An arginine on a target loop sits among the antibody's side chains, charged at its tip and greasy along its stem. It belongs to a protease complex subunit of the PrcB family from Thermoanaerobacterium, possibly represented here by one domain.

The target sequence: MNNEEVIHMMLKKATTLPQNVQDVLNKMLDHQDYSLVSSNGLYYIIATRGEMRTSGYSINIDDAKIIKDSDDTTLEVNVSYVNPARDSYVSQVLTYPHDVKSFTYDGKITKVIINTKVGRNITKVNYIKM

The starting antibody Fv: VH: EVQLEQSGAELMKPGASVKISCKATGYNVVNWRMEWIKQRPGHSLEWIGEIYSSAGLIYYNEKVKGKVTFTADASSNTAYMQLSSLTSEDSAVYYCARTSLFDGYWGQGTTLTVSS VL: DIELTQSPATLSVTPGDSVSLSCRASQSVSKYLHWYQQKSHESPRLLIKYATESESGIPSRFSGSGSGTDFTLSINSVETEDFGVYFCQQRKTVPFTFGGGTKLDIK

This is the structural model for those sequences.
Amino acid sequence: MNNEEVIHMMLKKATTLPQNVQDVLNKMLDHQDYSLVSSNGLYYIIATRGEMRTSGYSINIDDAKIIKDSDDTTLEVNVSYVNPARDSYVSQVLTYPHDVKSFTYDGKITKVIINTKVGRNITKVNYIKM
Amino acid sequence: EVQLEQSGAELMKPGASVKISCKATGYNVVNWRMEWIKQRPGHSLEWIGEIYSSAGLIYYNEKVKGKVTFTADASSNTAYMQLSSLTSEDSAVYYCARTSLFDGYWGQGTTLTVSS
Amino acid sequence: DIELTQSPATLSVTPGDSVSLSCRASQSVSKYLHWYQQKSHESPRLLIKYATESESGIPSRFSGSGSGTDFTLSINSVETEDFGVYFCQQRKTVPFTFGGGTKLDIK
Repeated sequence: MNNEEVIHMMLKKATTLPQNVQDVLNKMLDHQDYSLVSSNGLYYIIATRGEMRTSGYSINIDDAKIIKDSDDTTLEVNVSYVNPARDSYVSQVLTYPHDVKSFTYDGKITKVIINTKVGRNITKVNYIKM
Repeated sequence: EVQLEQSGAELMKPGASVKISCKATGYNVVNWRMEWIKQRPGHSLEWIGEIYSSAGLIYYNEKVKGKVTFTADASSNTAYMQLSSLTSEDSAVYYCARTSLFDGYWGQGTTLTVSS
Repeated sequence: DIELTQSPATLSVTPGDSVSLSCRASQSVSKYLHWYQQKSHESPRLLIKYATESESGIPSRFSGSGSGTDFTLSINSVETEDFGVYFCQQRKTVPFTFGGGTKLDIK
């Protein structure tokens, strides 16, 4: 017996953002954060790394799935961070690494779990309630 | 509201170590850069360095390498600066600060006096 | 390290005067220059960020200008509450160095 339903989401890169999504992103650029914003039938996952002193840093929202059980509809998101190699050439410029992905889901998401990967290290942020 | 509350004044002997705290309220300290600044009496401000705990990034000004160590504790939402092998040159007011795209918050300062 | 030279070192003015404080960088810092006010026995207060952008709650008599190596903080119609020391700080490249300060004395 399994009461869970798992749906793997088709993530699309979001380069043109609704104003409410853009406003949330703008407030997050200077620190590390995650947000889930709905607009016009779409959900947007926003992930930021904050202000970096050089180029060579990036972040990618890799994949996401919905886990639906009797109490919660959970969005579980996997995010990868890339840091510059110790010896790599980088530009001495302020950067604001971030990523925004959209997906369609006809339902309410009640819980968000973010799994982050930096190189080989994996860290969980267990609960972000919307 | 963002606030940075620093630990109280310290009177120390040469050769000792001291740990100054900076407790943040209104945000998660490990998700933002925390900067430390030194001001000796009658002198300008000296940028000591910064810690960005969640990114695993720490920068120390070359002038203070080997003197200071930055840490941050997510559970207490507190950043720390430890100064070692104290000398009279370490006597100063020390500030923690968070400067962002939109605002800048400073702690009230911690006076360290090193006296024999 | 990028050196910041502030001038004058001390400036004595009568309330109502308008003044300009100079900050010169040893190499270009683009727009990445902040201005701070420090009153006696207080922590510094951010006034202007990115050369020209006023911090929330800062009186409109304070304004910043410049880019590259030459920067100016202007105070129109100085008030008695404005006395203190003014610092510039470059934020382009670590270490984020400060200038030596300009002391504003009110007559």

Every structure and outcome here comes from computer prediction, with nothing measured at the bench. Antibody residues are marked VH or VL and numbered sequentially along each chain; unmarked residues are the target's.

That arginine, R53, forms a salt bridge with VH E50 and lies against VH R33 and VL F96. CDR-H3 meets D30, while VH N31 hydrogen-bonds to Q32. Each round mutates the template, the best design so far.

## Round 1: VL V94A

What does trimming CDR-L3 with VL V94A do? Predicted binding is unchanged. The valine only grazes R53 and the alanine makes no lasting contact, so there seems little to lose. The template stays.

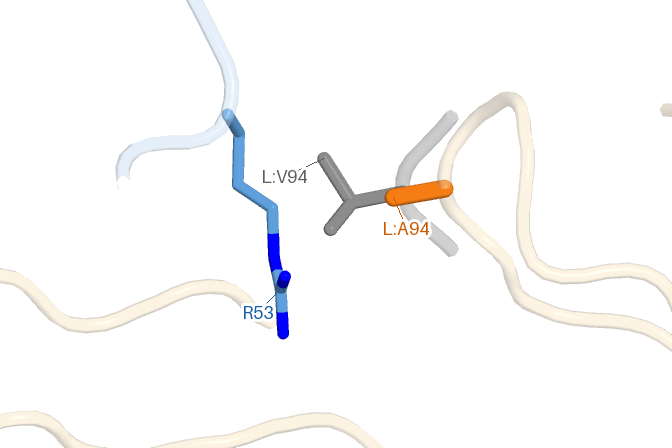
VL V94A beside R53, with the old side chain gray, the new one orange and target residues blue. Throughout, dashed lines are the polar contacts of just the one model drawn; only those that persist from model to model count as bonds in the text.

## Round 2: VH L101I

Does VH L101I, a swap of isomers in CDR-H3, matter? Predicted binding holds steady. Isoleucine rests on D30 and Y96 as leucine does, though the backbone hydrogen bond to D30 disappears. The template keeps leucine.

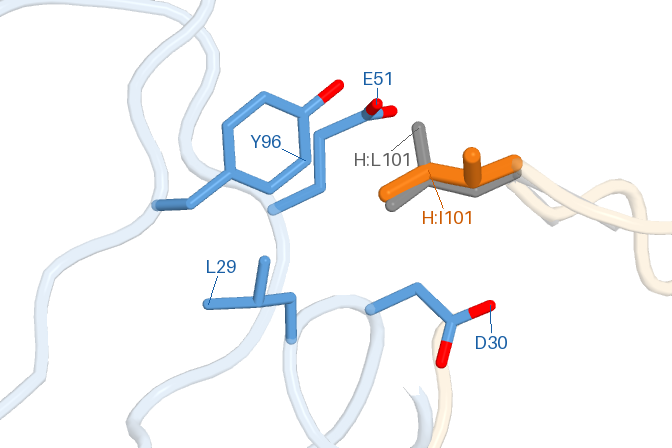
VH L101I with target L29, D30, E51 and Y96.

## Round 3: VH Y52E

How does CDR-H2 take VH Y52E? It is predicted to destabilize the complex severely. Tyrosine hydrogen-bonds to the backbones of Q32 and R49 and lies against M52; with glutamate, no reliable pose emerges. A shorter, charged side chain probably cannot do both jobs.

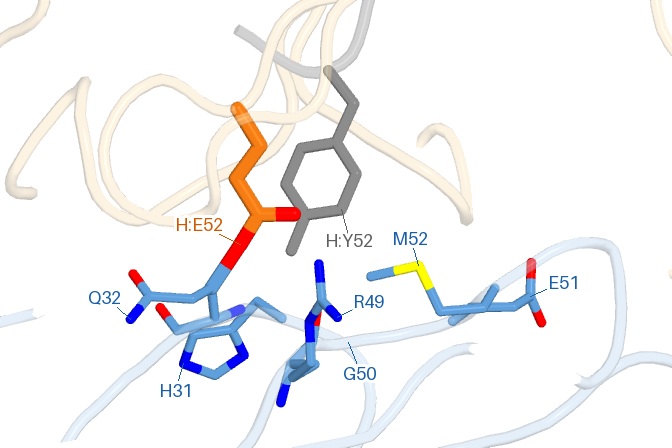
VH Y52E with target H31, Q32 and R49 through M52.

## Round 4: VH S100R

What follows from VH S100R in CDR-H3? Predicted binding is greatly reduced. Serine sits against D30 and hydrogen-bonds to it, whereas the arginine variant cannot be placed with confidence. Despite its complementary charge, arginine is probably too large here.

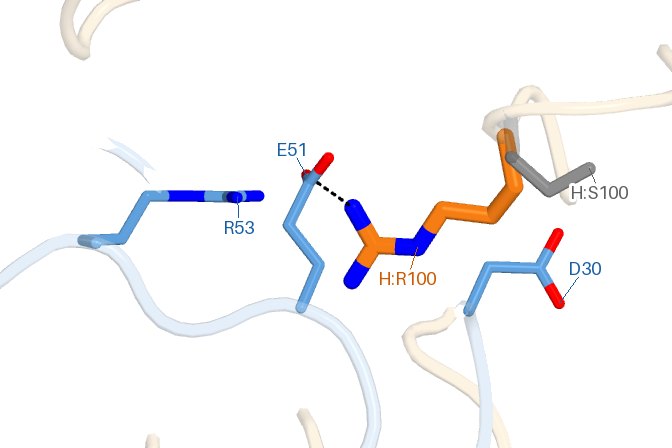
VH S100R with target D30, E51 and R53.

## Round 5: VL V94K

And a charge in CDR-L3, with VL V94K? Predicted binding is about the same. The light touch on R53 gives way to a salt bridge with D30, but in a different pose, so this is no simple addition to the old interface. Valine stays.

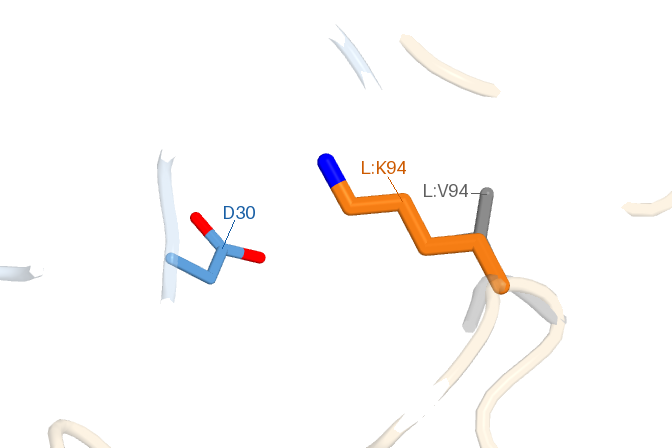
VL V94K with target D30, the old binder laid onto the new pose.

## Round 6: VL Y50S

What happens when VL Y50S takes a ring out of CDR-L2? Predicted binding is improved. Tyrosine only brushes E51 and Y96, and serine has no steady contact. The gains lie in CDR-H3: VH L101 leaves D30, moves its backbone hydrogen bond to E51 and meets L94, while VH F102 reaches Y96. Removing the ring may give that loop room to settle. This becomes the template.

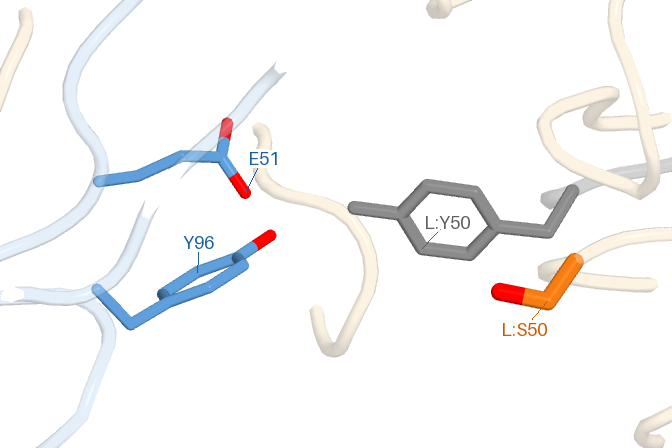
VL Y50S with target E51 and Y96.

## Round 7: VL K92Y

How does VL K92Y fare in CDR-L3? Predicted binding is reduced. Lysine skims Q92 and L94, and tyrosine holds on to neither. Such faint contacts hardly explain the loss. Lysine stays.

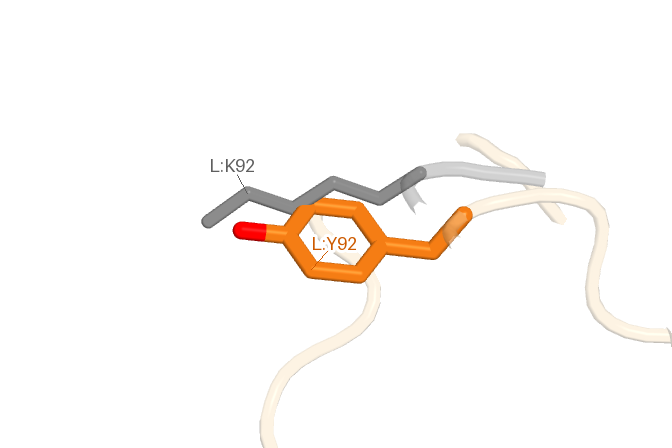
VL K92Y, with no target residue close enough to draw.

## Round 8: VH D103G

What about VH D103G in CDR-H3? It is predicted to stabilize the complex. The aspartate lies near D30, acid facing acid, and glycine makes no steady contact. Relief of repulsion is the likely reason, though backbone flexibility may contribute. The template now carries this mutation alongside VL Y50S.

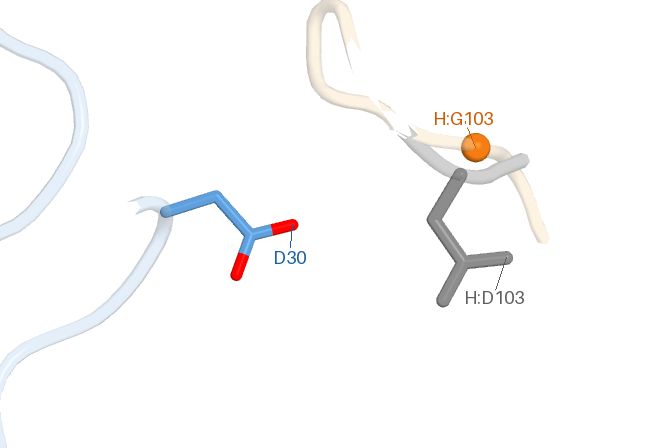
VH D103G with target D30.

## Round 9: VH F102N

What does VH F102N do to CDR-H3? Predicted binding falls sharply. Phenylalanine lies across L29, D30 and Y96; asparagine leaves L29 and Y96 and hydrogen-bonds to D30 and the K27 backbone. VH L101 switches back from E51 to D30, and VH E35 loses a salt bridge with R53. The added hydrogen bonds apparently cannot replace the nonpolar packing.

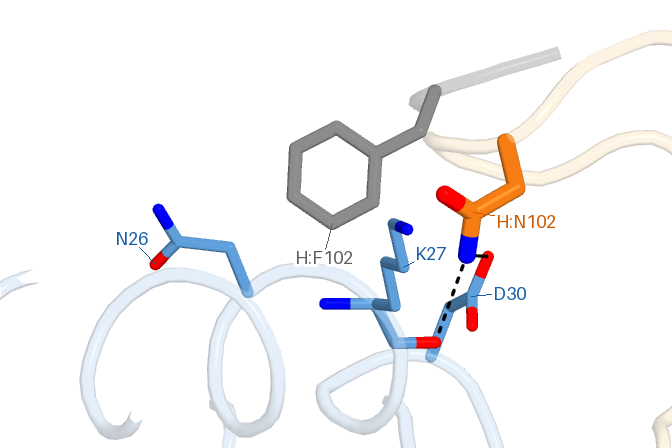
VH F102N with target N26, K27 and D30, the old binder laid onto the new pose.

## Round 10: VL V94I

Does the extra carbon of VL V94I register? Predicted binding is unchanged. Valine rests on R53 in this template, and isoleucine does likewise, while VL Y32 lets go of L94. The position seems tolerant, and valine remains.

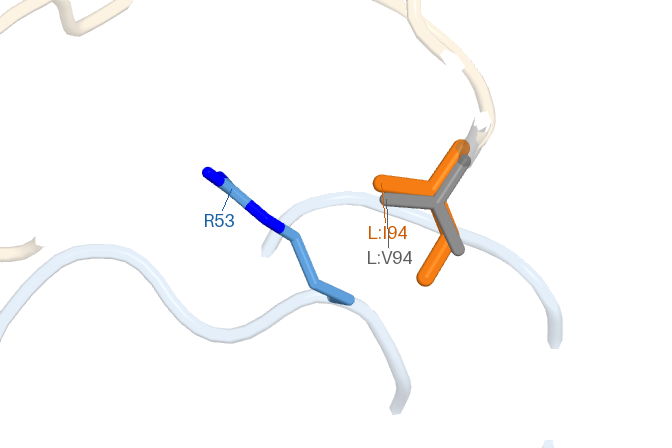
VL V94I with target R53.

## Round 11: VH L101R

What comes of VH L101R? It is predicted to destabilize the complex. Arginine keeps the backbone hydrogen bond to E51 and touches L94, where VL F96 replaces VL Y32. These contacts offer no clear cause, although the new charge finds no salt bridge. Leucine stays.

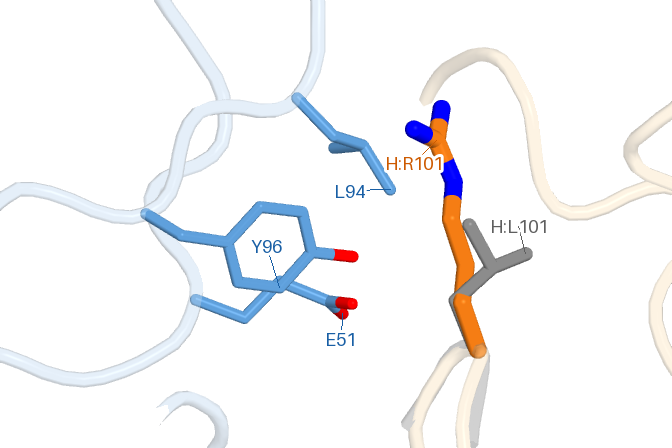
VH L101R with target E51, L94 and Y96.

## Round 12: VH S54R

Where does VH S54R leave CDR-H2? Predicted binding is reduced. Serine hydrogen-bonds to Q32, which arginine merely grazes, and VH N31 stops packing against Q32 too. A small hydroxyl seems to suit that amide better.

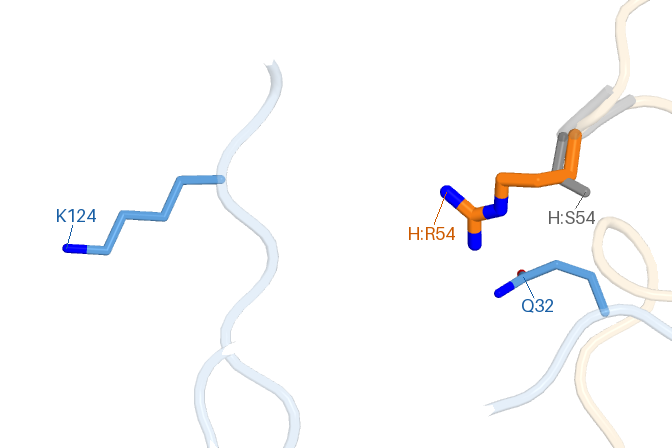
VH S54R with target Q32 and K124.

## Round 13: VH F102H

How does a different ring behave, in VH F102H? It is predicted to destabilize the complex greatly. Histidine hydrogen-bonds to D30 and the N26 and K27 backbones but abandons L29 and Y96. As with asparagine, VH L101 returns to D30 and the VH E35 salt bridge goes. Both polar substitutes suggest that this position needs a hydrophobic side chain.

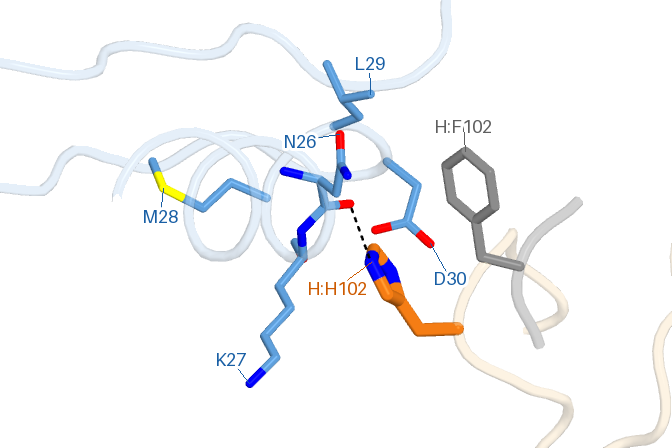
VH F102H with target N26 through D30, the old binder laid onto the new pose.

## Round 14: VH S54D

What does an acid bring, in VH S54D? Predicted binding is reduced. Aspartate gains a salt bridge with K124 and leans on Q32, but lacks serine's hydrogen bond; VL Y32 also leaves L94. With either charge, the missing bond to Q32 is a plausible cause. Serine stays.

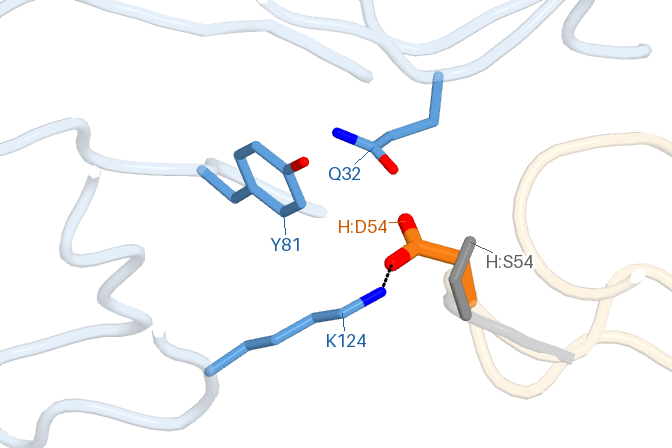
VH S54D with target Q32, Y81 and K124.

## Round 15: VH E50D

Does shortening a CDR-H2 acid with VH E50D matter? Predicted binding is much the same. Aspartate preserves the salt bridge with R53, and VH L101 picks up Y96. Three contacts vanish without evident cost: VH E35 with R53, VH Y52 with M52, and VH L101 with E51. The template keeps glutamate.

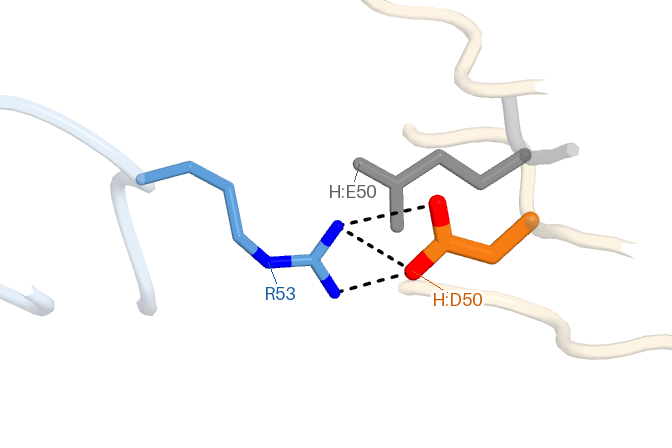
VH E50D with target R53.

## Round 16: VH L101I

What does VH L101I do on the present template? Predicted binding is reduced. Isoleucine rests on Y96 and gives up the backbone hydrogen bond to E51, though round 15 loses that bond harmlessly. Branching near the backbone may suit the rearranged loop poorly. A mutation that is neutral in round 2 need not stay so in a new setting.

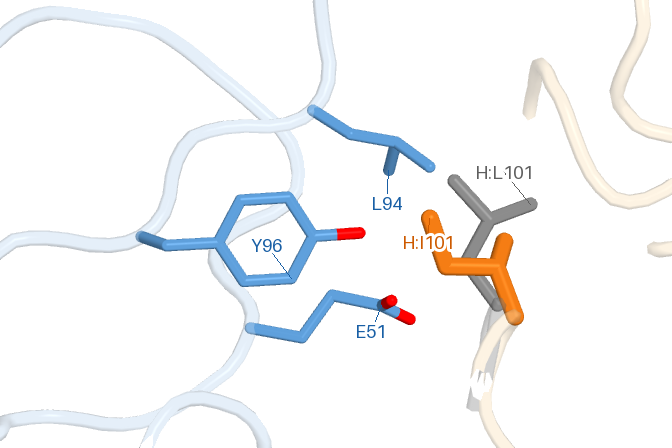
VH L101I with target E51, L94 and Y96.

## What the target asks for

The best design combines VL Y50S + VH D103G, and its predicted binding is greatly improved over the start, with a confidently modelled interface.

Its sequence: VH: EVQLEQSGAELMKPGASVKISCKATGYNVVNWRMEWIKQRPGHSLEWIGEIYSSAGLIYYNEKVKGKVTFTADASSNTAYMQLSSLTSEDSAVYYCARTSLFGGYWGQGTTLTVSS VL: DIELTQSPATLSVTPGDSVSLSCRASQSVSKYLHWYQQKSHESPRLLIKSATESESGIPSRFSGSGSGTDFTLSINSVETEDFGVYFCQQRKTVPFTFGGGTKLDIK

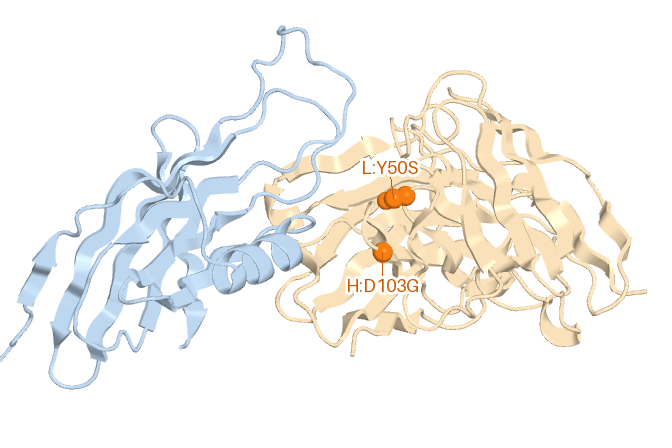
The final complex, target pale blue and binder pale orange, with VL Y50S and VH D103G as orange spheres.

The predictions favor an interface carried mainly by VH. They call for tyrosine at VH 52, bonding to the Q32 and R49 backbones, and a hydrophobic ring at VH 102, covering L29, D30 and Y96. Small hydroxyls suit VH 100, facing D30, and VH 54, facing Q32. Either acid at VH 50 pairs with R53, and VL 94 tolerates varied side chains. Leucine is preferred at VH 101, and lysine over tyrosine at VL 92.

They also favor a small residue at VL 50 and no acid at VH 103, near D30. Avoid polar replacements at VH 102, charges at VH 54, glutamate at VH 52 and arginine at VH 100 or VH 101. In these models, the gains come from removing side chains that seem to get in the way, while new salt bridges bring none.